The binder covers a largely helical face of a Gcp-like domain-containing protein from Helicobacter. Hydrophobic side chains fill the middle of this surface, with polar and charged groups around its edges. The binder is a 77-residue minibinder with three helices.

Target sequence: MRACNLLVVCISSPLYYALYDDDRLLESFSIDDKPSRALPLMYQRLLESSVCVQAIYYASGPGNLSALKLVHIFLQSWAIAGSIPLYATDSFSLCLDSHIPAFGKKYFTLQNCDQIPYEKAPNAYASNLASAKAHITHTLCESPSPRSAFHAPSILPKGRFCLPCEPLYILPPV

Starting binder: NEEKNFREVLKELLEEMEEAIRKNGKTSDEDEEYFREEAEEVVHDFEDFDDDEVEEIFFMLKSMIRLQEKSVRRNAQ

Modelled complex:
């Protein structure tokens, strides 16, 4: 059995996951299905492999609200049942796109992202939900729609996973 | 504040499901109704859960526990 860290990005469909030797990428995967089927399938595939998951790192949001609820409950359940540490960061810390699909034709973006490099954005190292939410806005954007497949980082940025393991929900603007 | 938090409620549900599956090999119809009600309690703090989402959560948790118990039995033998 090989000890690996697991990265899970399930903020919409497809579900993406990746295995790391400590912080070095070994392999990445996708499951093109709805979260309620994709999450158990990912779990099944990992149980059938020679992999021992020693810690789980995931994107807690923003993203599709239903997906965020499901991934939160599933990973918390797995972490509890397996006594596995669980770590969360925001979706922008893991996705290189400046826009993440929200609902309809709307996207989440970082506030003032054109003025601040992403690596220096306040939410990149946020340790609480209020700080993370303060810089995310809810912007109607008709173009561009990010269509790139998720590219797992070659080095797992473990220091960015400082959020509480709770869904990061963004309310629509009034 | 001494109210159970989300993780405590979820842990209790998972332990009860594990015991039912371990003891009986499956969940009975009465177990299914009870665990579904407990799954609704787990999601109580989230707005806008509908019946379909509760069923998805219950399905996911059952799938996880069944796979976990199958793996434990295989390794124990």
């Amino acid at each position: 059995m090989r000890a690996c860290n697991l990265l899970v990005v399930c903020i919409s469909s497809p579900l993406y996951y990746a295995l790391y030797d400590d912080d070095r990428l070994l392999e990445s995967f996708s499951i093109d299905d709805k979260p309620s089927r994709a999450l158990p399938l990912m779990y099944q595939r990992l149980l059938e492999s020679s992999v021992c998951v020693q810690a789980i790192y995931y994107a807690s949001g923003p993203g599709n609200l239903s997906a965020l609820k499901l991934v939160h409950i599933f990973l918390q359940s797995w972490a509890i049942a397996g006594s596995i540490p669980l770590y969360a960061t925001d979706s922008f810390s893991l996705c290189l796109d400046s826009h993440i699909p929200a609902f309809g034709k709307k996207y989440f973006t970082l506030q003032n992202c054109d003025q601040i490099p992403y690596e220096k954005a306040p939410n990149a190292y946020a340790s609480n939900l209020a700080s993370a939410k303060a810089h995310i806005t809810h912007t109607l954007c008709e173009s561009p729609s990010p269509r790139s497949a998720f590219h797992a980082p070659s080095i797992l940025p473990k220091g960015r996973f400082c959020l509480p393991c709770e869904p990061l929900y963004i309310l629509p603007p009034v | 504040n001494e109210e159970k938090n989300f993780r405590e409620v979820l842990k209790e549900l998972l332990e009860e499901m594990e015991e039912a599956i371990r003891k009986n090999g499956k969940t009975s119809d009465e177990d299914e109704e009870y665990f579904r009600e407990e799954a609704e309690e787990v999601v109580h703090d989230f707005e806008d859960f509908d019946d379909d989402e509760v069923e998805e959560i219950f399905f996911m948790l059952k799938s996880m526990i069944r796979l976990q118990e199958k793996s434990v039995r295989r390794n124990a033998q």

The structures here are computed, so read every effect on binding as a prediction rather than a measurement. Each round applies several binder mutations at once to the running best, which begins as the starting design.

## Round 1: I57Y, M60F, S71I

With I57Y, M60F and S71I, the modelled interaction gets much weaker. The binder's Met60 reaches across target Ser36, Leu39, Pro40, Leu70 and Phe74, whereas Phe60 keeps only Pro40 and Phe74. Tyr57 gains a hydrogen bond to target Ser77 but loses Leu70, and Ile71 meets target Leu47 as serine did. The rigid rings may be too bulky for this part of the face.

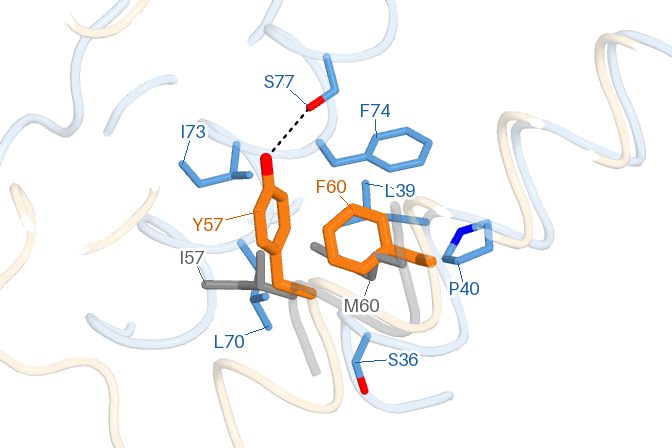
M60F and I57Y near target Pro40, Leu70, Ile73 and Phe74, with old side chains gray, new ones orange and target residues blue. Throughout, dashed lines are the polar contacts of just the one model drawn; only those that persist from model to model count as bonds in the text.

## Round 2: M60A, S63E, Q68K

The combination M60A, S63E and Q68K is predicted to bind more tightly and becomes the running best. Ala60 retains only target Pro40 and Phe74, and Glu63 stays against Pro40. The binder's Gln68 merely grazed the target, while Lys68 rests on its Tyr43 and Ala81. A small residue at 60 may let the helix settle comfortably, though the three effects cannot be separated.

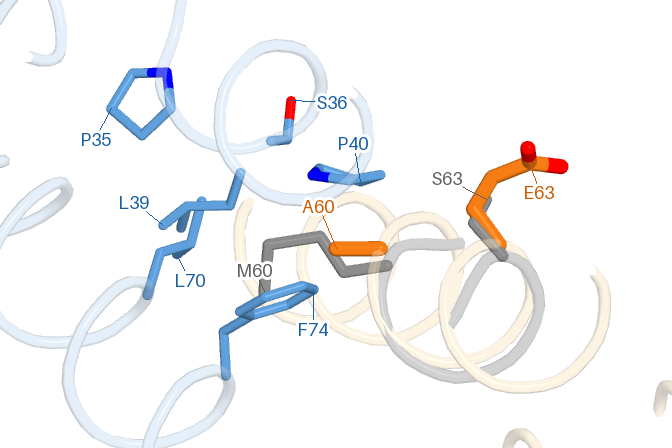
M60A and S63E beside target Ser36, Leu39, Pro40, Leu70 and Phe74.

## Round 3: E8R, E33K, A39L, L61V

Adding E8R, E33K, A39L and L61V is computed to be favorable, and all four are carried forward. Only position 61 touches the target steadily, with valine meeting Ser77 where leucine met Ile73. Nearby, the binder's Ile57 gains target Phe74 and its Ala60 gains target Ser36. The third helix may fit more snugly, but the other mutations could also contribute through the binder's fold or overall charge.

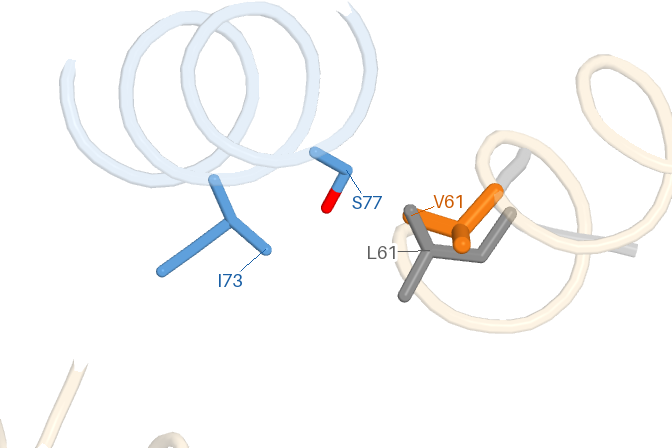
L61V with target Ile73 and Ser77.

## Round 4: L10D, E47K, K68T, S71G

L10D, E47K, K68T and S71G together are expected to hurt badly. The binder shifts, and Asp10 loses leucine's hold on target Gln76 and Ile80. Lys47 leaves target Lys69 and Tyr169, perhaps through charge repulsion, and Gly71 leaves target Leu47. A hydrogen bond from Thr68 to target Tyr43 evidently cannot offset these losses.

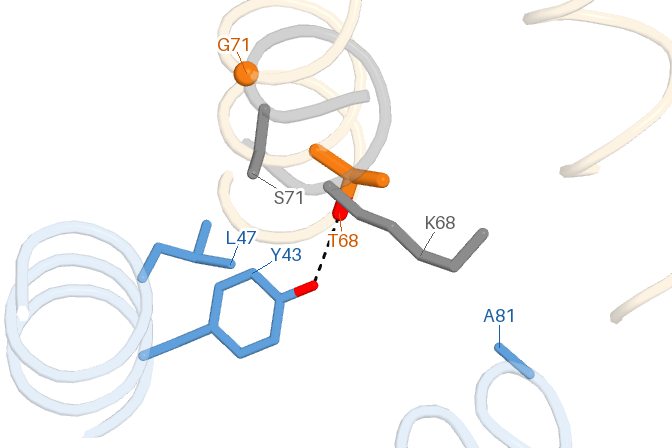
K68T and S71G near target Tyr43, Leu47 and Ala81.

## Round 5: E18G, E53Y, E56M, A60G

After E18G, E53Y, E56M and A60G, predicted binding is far weaker. The variant cannot be placed reliably, so its contacts are unknown. It gives up the binder's Glu53, which hydrogen-bonds to target Ser66 and forms a salt bridge with target Lys69. It also puts glycine into two helices, where the added flexibility may loosen the fold.

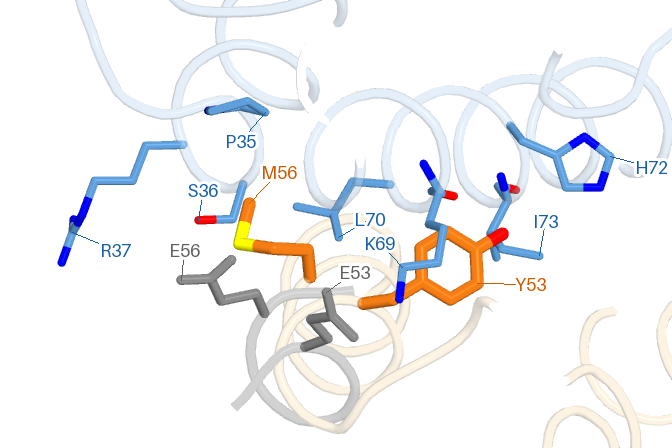
E53Y and E56M, overlaid on the running best's pose, near target Ser36, Arg37, Lys69 and Leu70.

## Round 6: D48E, E53Y, E56D, L67H

The set D48E, E53Y, E56D and L67H is computed to be unfavorable. Tyr53 lies against target Lys69 and Leu70 and hydrogen-bonds to the Lys69 backbone, but the salt bridge and the Ser66 bond are gone. The binder's backbone bond from position 48 to Lys69 also disappears. Asp56 and His67 keep their predecessors' partners, which points to the polar network around Lys69 as the likely cost.

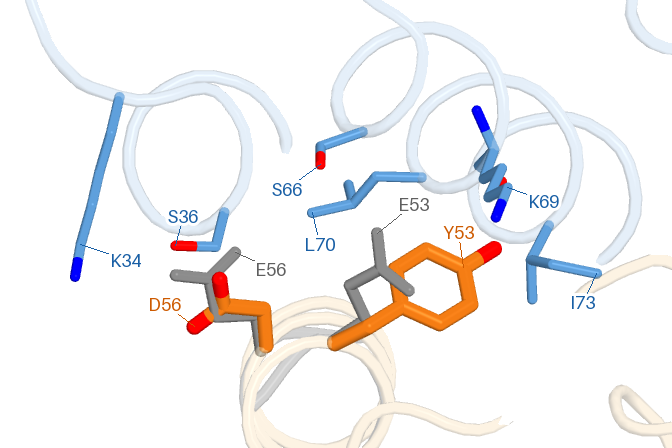
E53Y and E56D among target Lys34, Ser36, Ser66, Lys69 and Leu70.

## Round 7: L14S, E53Q, F59W, L67I

A variant with L14S, E53Q, F59W and L67I is predicted to bind much more weakly. The binder's Leu14 covered target Ser77 and Ile80, but serine only brushes Ser77. Gln53 preserves the hydrogen bond to target Ser66 yet has no charge to pair with Lys69. Trp59 settles against target Ser36 and Arg37, and Ile67 adds target Pro40, so gaining contacts in one place does not ensure a better design.

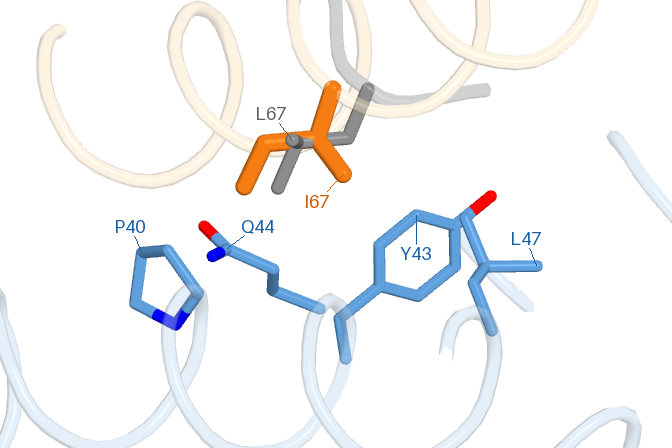
L67I beside target Pro40, Tyr43, Gln44 and Leu47.

## Round 8: E47I, E53Q, E56K, K68G

The modelled interaction weakens sharply with E47I, E53Q, E56K and K68G. This time Gln53 hydrogen-bonds to target Lys69, losing Ser66 along with the salt bridge. Ile47 trades target Tyr169 for Pro167, and Gly68 gives up lysine's firm contact with target Tyr43 and Ala81. Lys56 still meets target Ser36, but its positive charge may suit the neighboring Lys34 and Arg37 poorly.

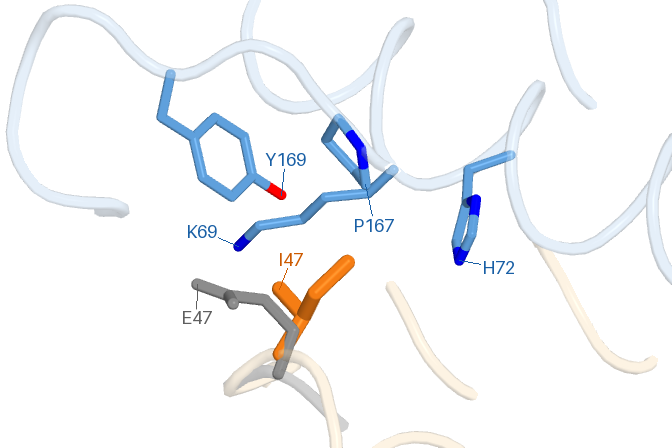
E47I near target Lys69, His72, Pro167 and Tyr169.

## Round 9: L10M, F46Q, F49L, I57L

L10M, F46Q, F49L and I57L leave predicted binding about the same, and the running best stays. Met10 still covers target Ile80, although it loses Gln76. Gln46 largely withdraws from target His72 and Pro167, Leu49 keeps only target Lys69, and Leu57 keeps only target Ile73. The contacts do not explain why these losses cost so little.

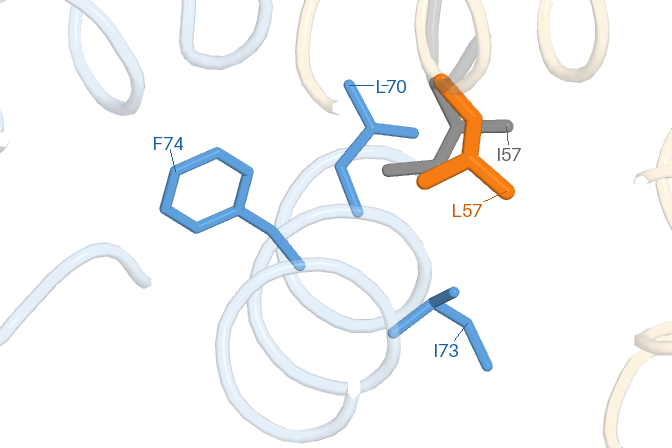
I57L with target Leu70, Ile73 and Phe74.

## Round 10: E38Q, E47V, I57L

Combining E38Q, E47V and I57L is computed to be roughly neutral, so none is kept. Position 38 has no lasting target contact either way, and Leu57 again retains just target Ile73. Val47 stays against target Lys69 while losing Tyr169, suggesting that the binder does not need an acid at 47.

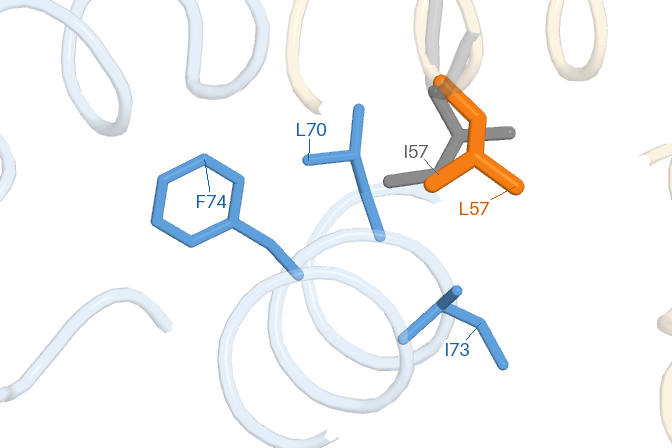
I57L alongside target Leu70, Ile73 and Phe74.

## Round 11: K11R, Y34E, I65V

K11R, Y34E and I65V are expected to make little difference, and the running best stands. Arg11 lies on target Ile80 as lysine did, plausibly because both have a long hydrocarbon stem. Binder position 34 stays clear of the target, and Val65 loses only a glancing touch on target Ala81.

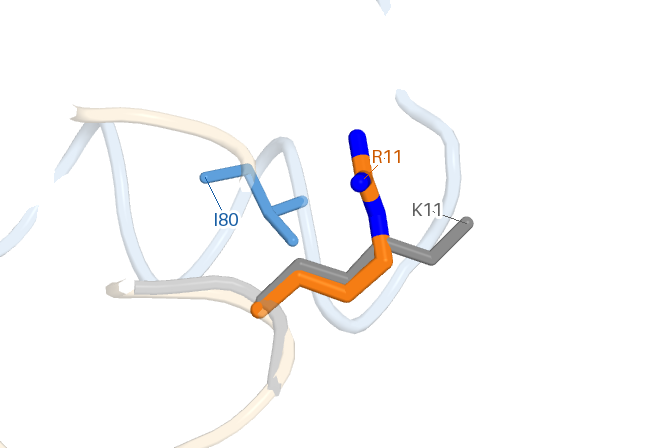
K11R next to target Ile80.

## Round 12: L10F, L14E, E56R, E63I

With L10F, L14E, E56R and E63I, the binder is predicted to bind far more weakly. No dependable arrangement of the complex emerges, so the cause is uncertain. Both binder leucines that covered target Ile80 are replaced, one by a larger ring and one by a charge that is costly to bury. Arg56 may also be repelled by the target's basic edge.

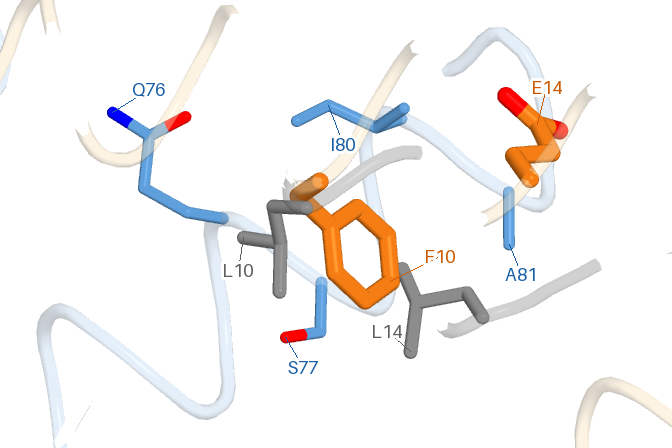
L10F and L14E near target Gln76, Ser77, Ile80 and Ala81.

## Round 13: E3H, I57M, E63M, M64S

E3H, I57M, E63M and M64S prove strongly unfavorable in the model. The binder's Met64 spans target Tyr43, Phe74, Ser77 and Trp78, and serine reaches none of them. Met57 only grazes target Ile73, and Met63 leaves target Pro40. His3 removes a like-charge pairing with target Glu166, but the loss of central hydrophobic contact probably outweighs that relief.

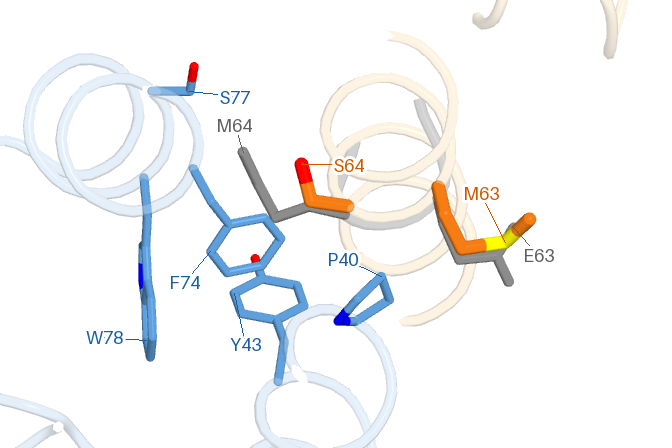
M64S and E63M with target Pro40, Tyr43, Phe74, Ser77 and Trp78.

## Round 14: L10S, A60V, M64I, K68V

The mutations L10S, A60V, M64I and K68V are expected to hurt severely. The model finds no trustworthy placement, leaving only chemical inference. Ser10 is probably too short and polar to cover target Ile80, while Ile64 lacks methionine's flexible reach toward the target's aromatic rings. Valine and isoleucine also branch near the backbone, which may strain the binder's third helix.

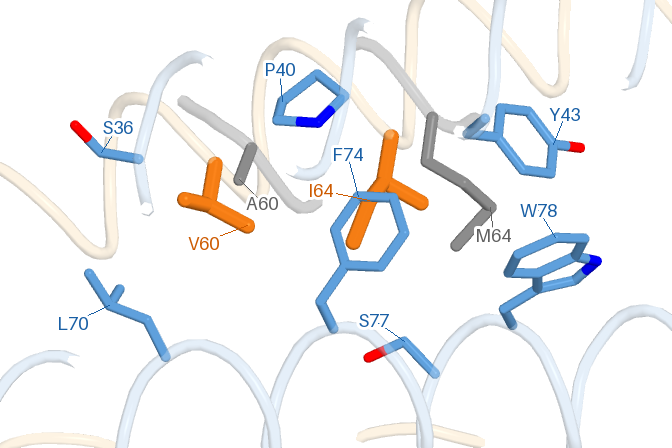
M64I and A60V near target Pro40, Tyr43, Phe74 and Trp78.

## Round 15: E18M, F46Q, F49L, I57L

Modelled binding hardly changes with E18M, F46Q, F49L and I57L, and the running best is retained. Met18 loses a faint contact with target Ala81. As in round 9, Gln46 scarcely reaches target His72, Leu49 keeps target Lys69 and Leu57 keeps target Ile73. The repeat suggests that the two binder phenylalanines are dispensable in this setting.

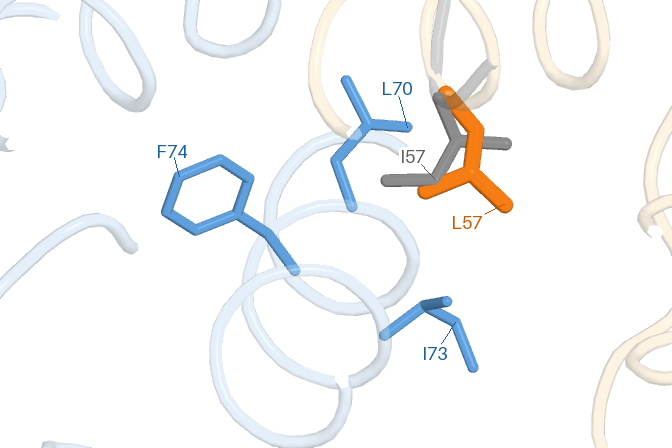
I57L near target Leu70, Ile73 and Phe74.

## The final design

The overall best comes from round 3 and carries E8R, E33K, A39L, M60A, L61V, S63E and Q68K. It is predicted to bind more tightly than the starting design, and its interface is modelled with confidence.

Final binder: NEEKNFRRVLKELLEEMEEAIRKNGKTSDEDEKYFREELEEVVHDFEDFDDDEVEEIFFAVKEMIRLKEKSVRRNAQ

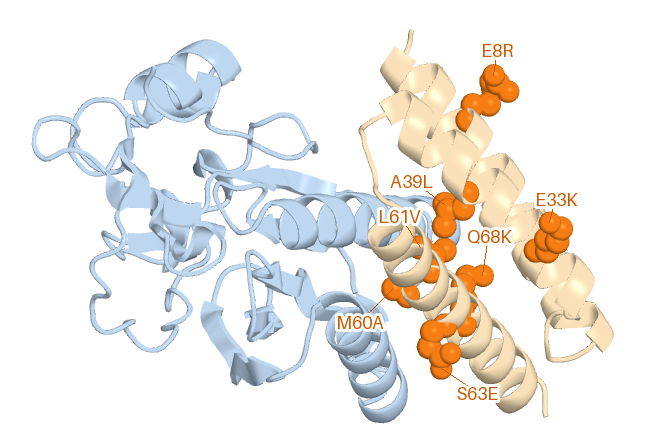
The final complex, with the target pale blue, the binder pale orange and side chains that differ from the start shown as orange spheres.

## What this target wants

Because mutations came in groups, these preferences are inferred from patterns across rounds. The predictions favor a hydrophobic center, with binder Met64 reaching target Tyr43, Phe74 and Trp78, and isoleucine or leucine at 57 against target Ile73. Target Ile80 is best covered by leucine or methionine at binder position 10 and leucine at 14.

At the edges, the predictions favor binder Glu53 paired with target Ser66 and Lys69, since every variant replacing it fares worse. They also favor alanine at 60 facing target Pro40 and Phe74, together with lysine at 68 against target Tyr43 and Ala81. Binder positions 11, 46 and 49 appear more forgiving.

The changes to avoid, by these predictions, are aromatic rings at binder positions 10, 57 and 60, small or charged residues at 10 and 14, shorter side chains at 64, positive charge at 47 or 56, and glycine within the helices.